The target was 16S rRNA aminocarboxypropyltransferase from Thermoplasma acidophilum.

Target sequence: MIYIYFIYLKQDDPKKSTMRKLERFGIARRISPGGARDKLMLTRSADTVLSKNDRFIAERSGICVIEGSWNREDTFAGLRFPYGRRLPKLLAANPVNYGKLEKLSSIEAVAAALYIMGFQDDASAILSKYTWGQNFLQLNKNPLDEYREADPEKIPEIENAYF

Starting minibinder: DIEDEFFELFKELGPKILKYLLENADKFKEFLKKIAKSDDKELSKDFRERLKIFKKFLEFLEKFFR

Here is the predicted structure of the unmutated complex.
């Protein structure tokens, strides 16, 4: 089982938080930014794209996502996530951004990362908590399968072919 | 404004995802219908409208590439 963590930042609508829903199910755990340094961190600002090879970090230390806005950007200015990864491009299936490129909810981001790292059953299991969740995997099946099978250096090429 | 949204989305998608969507359009329309019929109270009126728009986008692609 891959441990799932999140850093929770203030949001306009807390009811739309997908990570707080998982927290209520006991599946995800809230942590501080300082506690996330050893985690595989999903962030769009990372230079390194997530690949299958990141599974060993996830198995060792868990996966983390940041949920909310960077209202206090200077608060995090000096904080580095040594295992930061960006997801390759995917289509969102969540209620806010359905069909939009790169507008994934936090749970979609975690599920995509799990899928690409070879934990497809875990990805499906966490998405099952959401009526719309399994559609995310179907909407993106072919690019997700290709990202999962690819050598890491080929992932940008696959991204560009799809998107 | 719907067609403007379709045009912007079309411009941002590469040929491989467009082909995938076209080849599976009936399947995706089925998924969208299933979600739209659900009783989940967390699914807003706005979300259900968004699903309708995406279904029309698939129809746009089918017509554009016939």
């Amino acid at each position: 089982m891959i441990y799932i963590y999140f850093i929770y930042l203030k949001q306009d609508d807390p009811k739309k938080s997908t990570m707080r829903k998982l927290e209520r199910f006991g599946i995800a755990r809230r942590i501080s930014p300082g506690g996330a340094r050893d985690k595989l961190m999903l962030t769009r600002s990372a230079d390194t794209v997530l690949s299958k090879n990141d599974r060993f970090i996830a198995e060792r230390s868990g996966i983390c996502v940041i949920e909310g806005s960077w209202n206090r950007e200077d608060t995090f200015a000096g904080l580095r996530f040594p295992y930061g990864r960006r997801l390759p491009k995917l289509l969102a299936a969540n209620p806010v951004n359905y069909g939009k490129l790169e507008k994934l909810s936090s749970i979609e981001a975690v599920a995509a990362a799990l899928y690409i790292m070879g934990f497809q059953d875990d990805a499906s299991a966490i998405l099952s908590k959401y009526t719309w969740g399994q559609n995310f995997l179907q909407l993106n099946k072919n690019p997700l399968d290709e990202y999962r099978e690819a050598d890491p250096e080929k992932i940008p090429e696959i991204e560009n072919a799809y998107f | 404004d719907i067609e403007d949204e379709f045009f912007e989305l079309f411009k941002e998608l590469g040929p491989k995802i467009l082909k995938y969507l076209l080849e599976n359009a009936d399947k995706f329309k089925e998924f969208l219908k299933k979600i739209a019929k659900s009783d989940d109270k967390e699914l807003s009126k706005d979300f259900r409208e968004r699903l309708k728009i995406f279904k029309k986008f698939l129809e746009f692609l089918e017509k554009f590439f016939r």

The structures and binding effects described here, however plausible, were computed rather than measured.

The F31Y/F57L design probably bound far less strongly than the starting binder, which remained the current lead. Binder F31, in helix 2, had rested against target N135, while F57, in helix 3, had no consistent partner. The mutant could not be placed reliably on the target, so its contacts offered no explanation.

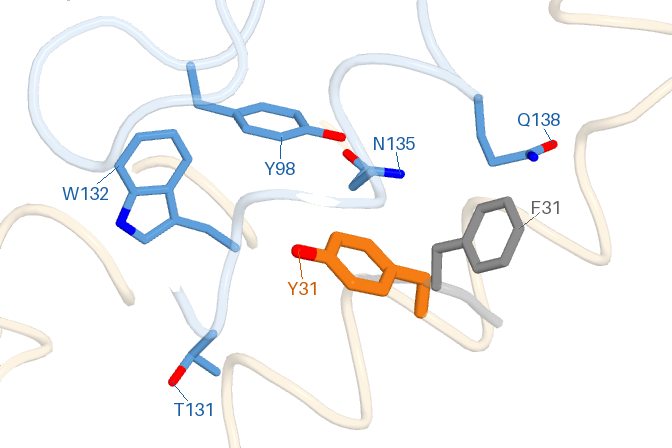
F31Y, with the old side chain in gray, the new one in orange, and target residues including W132, N135 and Q138 in blue. Each close-up shows one of several predicted models, with close polar atoms joined by dashes; only those that persist from model to model count as bonds in the text.

With F28I/R50K, predicted affinity stayed about the same, and neither mutation was kept. In helix 2, the smaller I28 still met target Q138 but no longer reached L139. In helix 3, K50 traded arginine's packing against target Y98 for hydrogen bonds to the backbone of P95 and V96. Gains and losses may have cancelled.

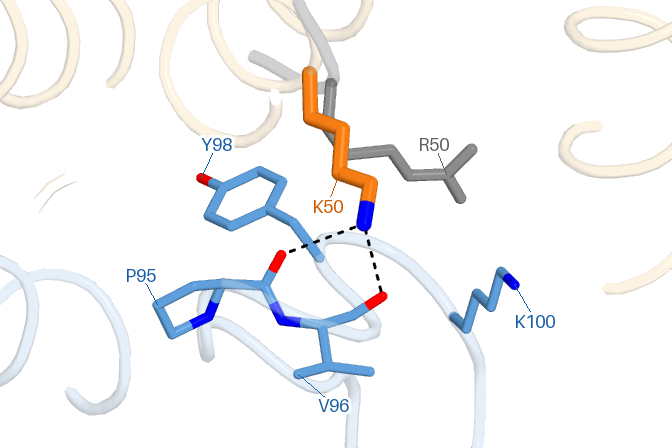
R50K beside target P95, V96, Y98 and K100.

Edited by F31Y/I35L, the binder was predicted to bind more strongly and became the current lead. In helix 2, Y31 retained the contact with target N135, and L35 settled against target W132, which isoleucine had only grazed. Leucine's shape may have suited the tryptophan ring better, though neither mutation was tested alone. The result also cast suspicion on F57L in the first design.

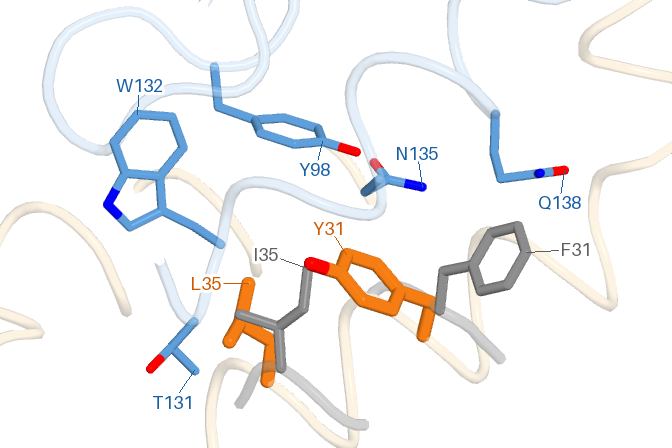
F31Y/I35L with target T131, W132, N135 and Q138.

In the I17M/F28I design, modelled recognition of the target was greatly improved over the current lead, and both mutations were carried forward. M17, in helix 2, met the same target residues as isoleucine had: L91, P143, Y162 and F163. Binder I28 again gave up target L139, while binder Y20 gained K141. Flexible methionine may have fitted its hydrophobic cluster more closely, but the contacts did not explain so large a gain.

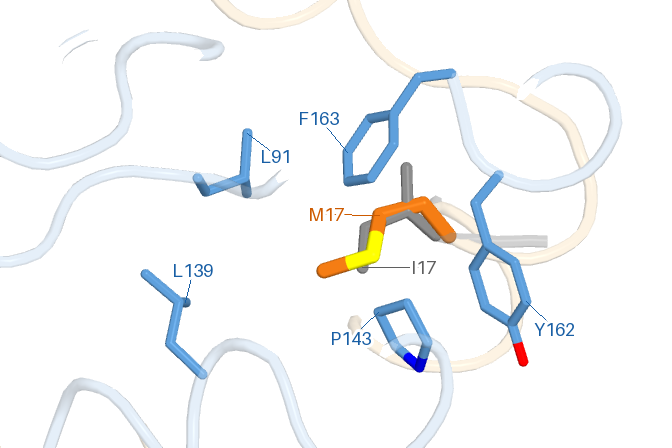
I17M among target L91, L139, P143, Y162 and F163.

The K45E design probably bound about as strongly as the current lead and was set aside. Neither residue at this helix 3 position engaged the target consistently, which may be why reversing the charge mattered little.

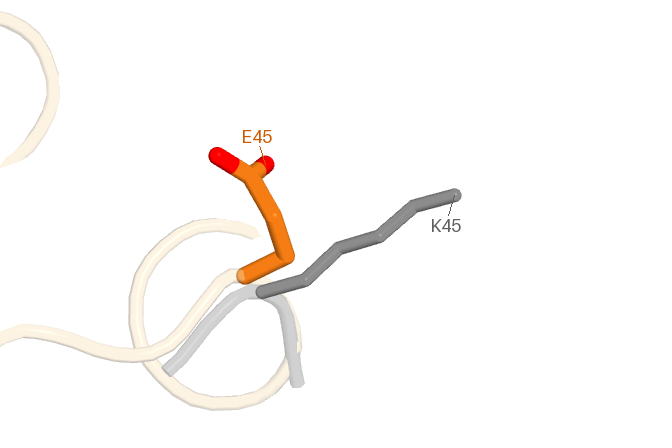
K45E, with no target residue near enough to draw.

With Y20R/R50G, predicted affinity fell sharply, and the pair was dropped. Binder Y20 had lain against target K141 and N142 and hydrogen-bonded to the Q138 backbone, while binder R50 had engaged target P95 and Y98. No dependable binding pose emerged. Losing the aromatic ring, putting glycine into helix 3, or both could have been responsible.

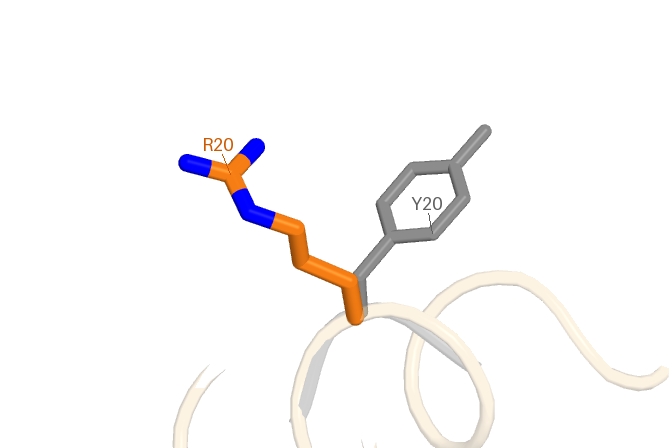
Y20R, with the old binder overlaid on the new pose and no target residue in range.

Given K27D, the binder was expected to bind slightly more strongly, and this became the current lead. In helix 2, lysine had only brushed target Q138, whereas D27 made a backbone hydrogen bond to it. The benefit may therefore have reflected a small local shift more than the new charge itself.

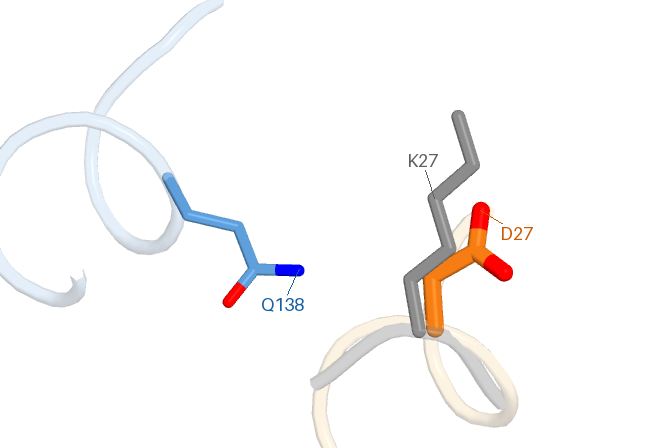
K27D next to target Q138.

In the L13Y/L51V design, computed recognition was poorer than in the current lead, which stood. Y13, in the loop before helix 2, kept the contact with target L91 and added a hydrogen bond to the G99 backbone. However, the shorter V51 in helix 3 lost target Y98, and binder M17 lost P143. The new bond apparently did not make up for the missing hydrophobic packing.

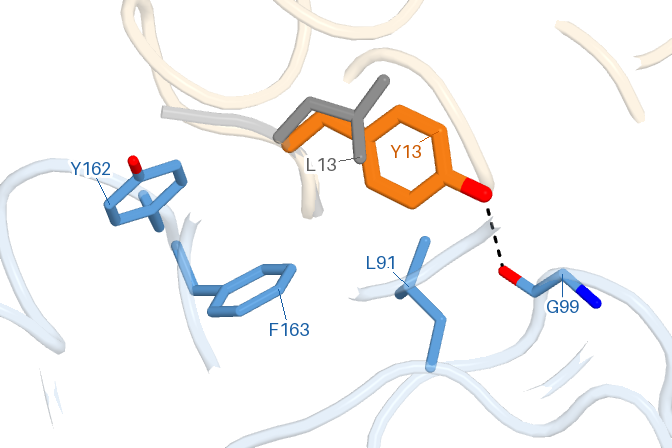
L13Y with target L91, G99, Y162 and F163.

The K16I/D40T design probably bound far less strongly and was discarded. Binder K16, in helix 2, had formed a salt bridge with target E146 and lain along A161 and Y162. Binder D40, in the loop before helix 3, had hydrogen-bonded to target T131. The mutant's position was uncertain. Isoleucine cannot form that salt bridge, a plausible cause that could not be separated from D40T.

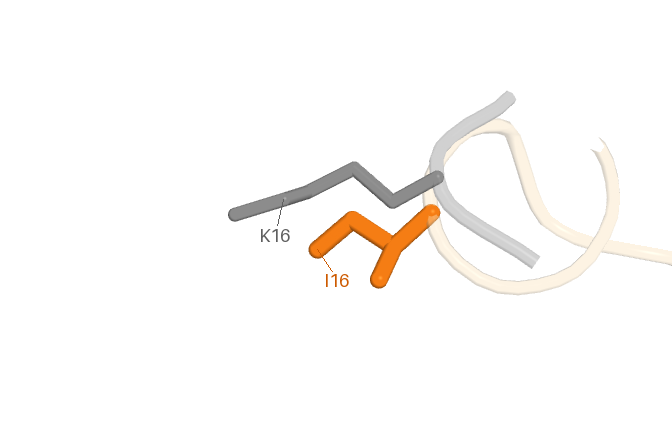
K16I, with the old binder superposed on the new pose and no target residue close enough to show.

With Y31I/R50V, modelled affinity decreased, leaving the current lead in place. I31 touched target N135 and Q138 as tyrosine had. V50 rested against target Y98 but lost arginine's hydrogen bond to its backbone, and binder D27 lost its bond to Q138. Both new residues are beta-branched, which may also have suited their helices poorly.

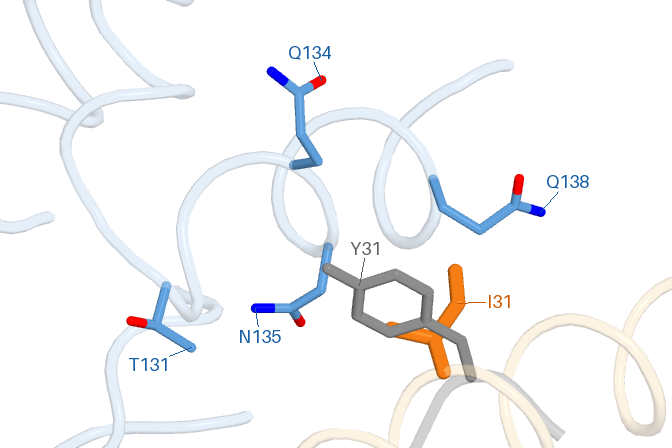
Y31I facing target T131, Q134, N135 and Q138.

Edited by G14V/D27Y, the binder was predicted to bind much less strongly and was not pursued. G14, in the binder's first loop, had bonded backbone to backbone with target Y162, and D27 had bonded to target Q138. No trustworthy complex was obtained. The loop may have needed a conformation that glycine adopts easily and valine resists, although D27Y could have contributed.

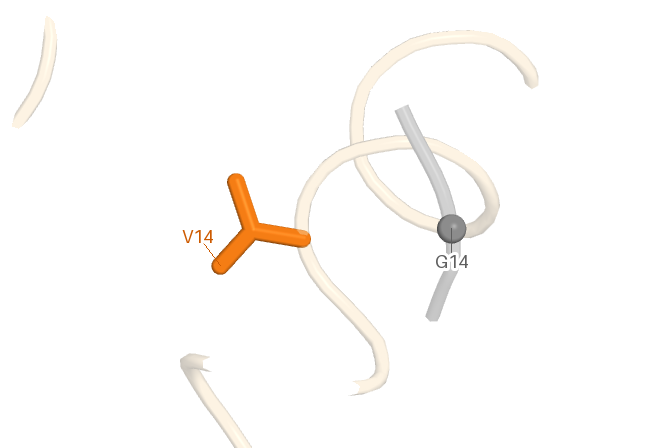
G14V, with the old binder laid over the new pose and no target residue nearby.

In the L43F/F47H design, predicted recognition roughly equalled that of the current lead, which was retained. In helix 3, H47 kept target P95 and picked up V96 but lost Y98 and W132. F43, in the preceding loop, reached target P95 and W132, whereas leucine had made only glancing contact. One ring seemed to cover partly for the other.

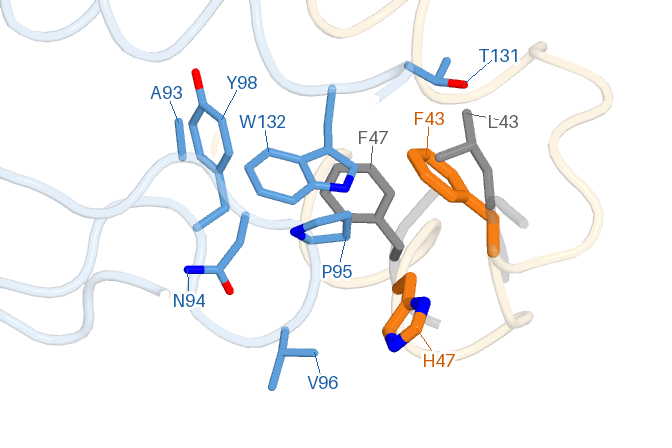
L43F/F47H around target P95, V96, Y98 and W132.

The P15G/L43V design probably bound slightly more strongly and became the current lead. At the start of helix 2, proline had hardly reached target A161, but G15 formed a hydrogen bond between the two backbones, perhaps because glycine has the amide hydrogen that proline lacks. V43 remained marginal, while neighboring binder E42 gained hydrogen bonds to target T131 and contact with W132. Either site could have supplied the gain.

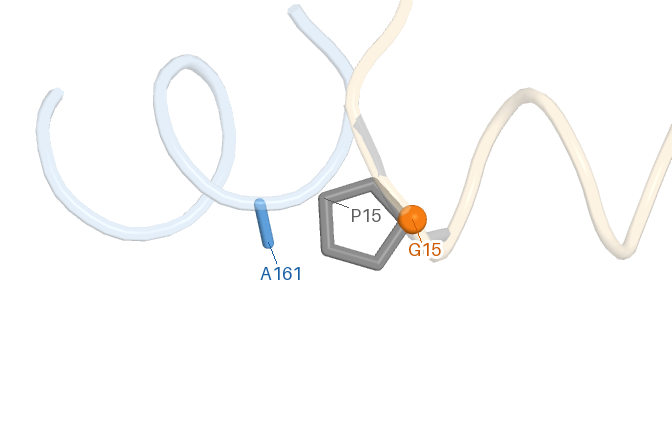
P15G beside target A161.

With G15M/D27Y, computed affinity decreased, and neither mutation was adopted. M15 preserved the backbone bond to target A161. Y27 replaced the hydrogen bond to target Q138 with packing, and binder I28 lost touch with that residue, which may explain the decline. Since a pose survived with D27Y here, G14V became the likelier cause of the earlier collapse.

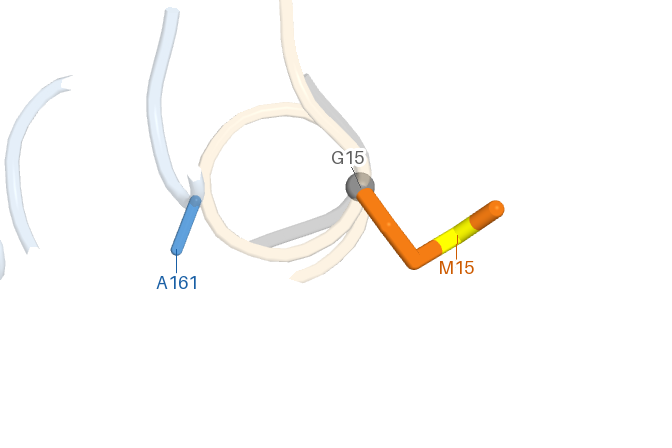
G15M beside target A161.

Given E12Y/D40H, the binder was expected to bind about as strongly, so the current lead stayed. Y12, in helix 1, leaned on target L101 as glutamate had, and H40 reproduced aspartate's hydrogen bond and packing with target T131. Both replacements appeared to do the same jobs with different chemistry.

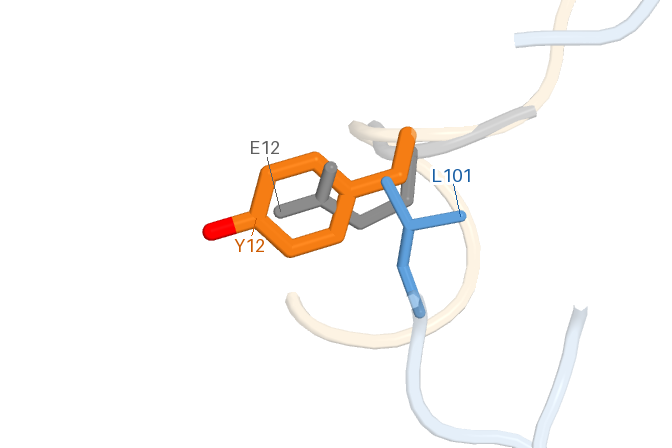
E12Y next to target L101.

In the L13F/D40H design, modelled recognition was poorer than in the current lead, and the pair was rejected. F13 met target L91 and F163 as leucine had, but H40 now lacked the hydrogen bond to target T131. Binder E12 also lost L101, and binder L35 lost T131. Both designs with an aromatic residue at binder position 13 had fared worse, suggesting that it was too bulky, though neither isolated the effect.

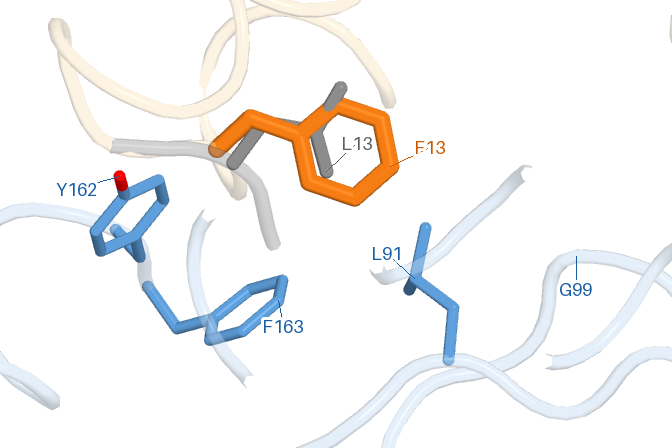
L13F among target L91, G99, Y162 and F163.

The R50K design probably bound about as strongly as the current lead and was not kept. Arginine had touched target V96 and bonded to its backbone, but sat near the like charge of target K100. Lysine lay against target Y98 instead, and binder L32 lost its contact there. Reduced repulsion may have offset the losses.

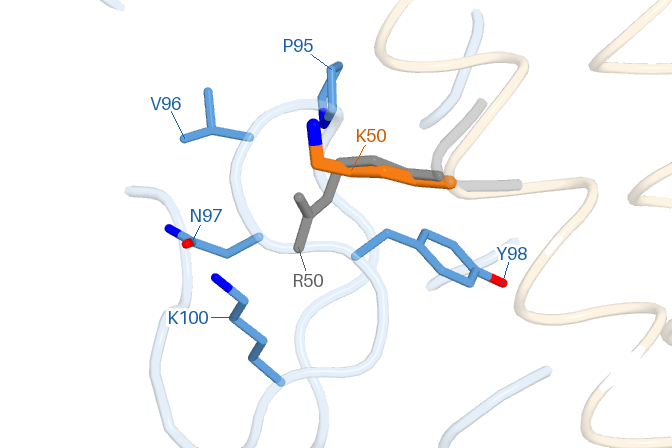
R50K with target P95, V96, N97, Y98 and K100.

With R50K/K55I, predicted affinity increased slightly, and both mutations were kept. K50 rested against target V96 and Y98, without arginine's hydrogen bond. Because R50K alone had been neutral, adding K55I seemed to make the difference. Neither residue at that helix 3 position held a target contact, so any effect was presumably indirect.

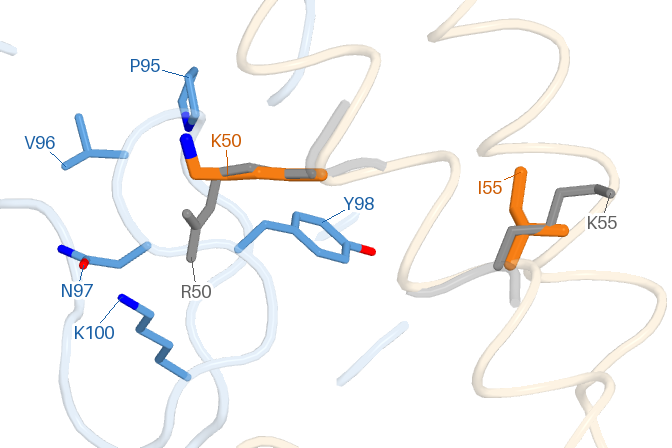
R50K/K55I, shown with target V96, Y98 and K100.

That design was the best overall and was predicted to bind far more strongly than the start. It carried P15G/I17M/K27D/F28I/F31Y/I35L/L43V/R50K/K55I.

Final sequence: DIEDEFFELFKELGGKMLKYLLENADDIKEYLKKLAKSDDKEVSKDFREKLKIFIKFLEFLEKFFR

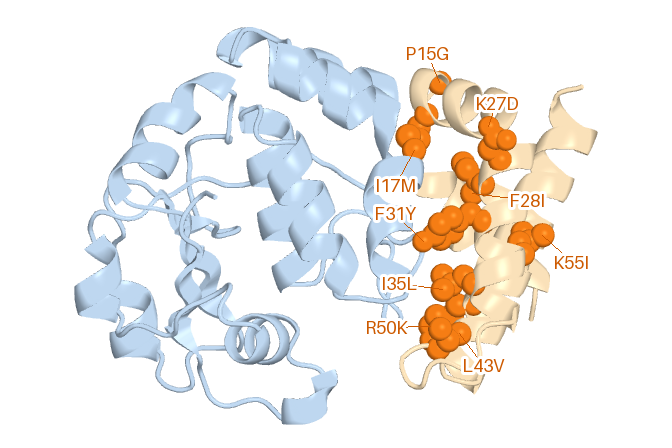
The final complex, with the target in pale blue, the binder in pale orange and the mutated side chains as orange spheres.

The predictions favored a binder whose G14, G15 and K16 paired their backbone with target A161 and Y162, with K16 also supplying a positive charge for target E146. Beside them, nonaromatic hydrophobic side chains, L13 and M17, covered target L91 and F163. Along binder helix 2, the preferred set was Y20 and D27 hydrogen-bonding to target Q138, I28 against that same residue, Y31 on N135 and L35 on W132. Target Y98 was surrounded by hydrophobic binder L32, F47, L51 and F54, with lysine or arginine at position 50. Polar binder D40 and E42 served target T131, and E42 also paired with target K21.

The changes to avoid, each inferred from paired mutations, were valine at binder position 14, aromatics at 13 or 27, loss of K16 or Y20, and short side chains at 50 or 51. Binder F57 also seemed best left alone despite having no consistent target contact.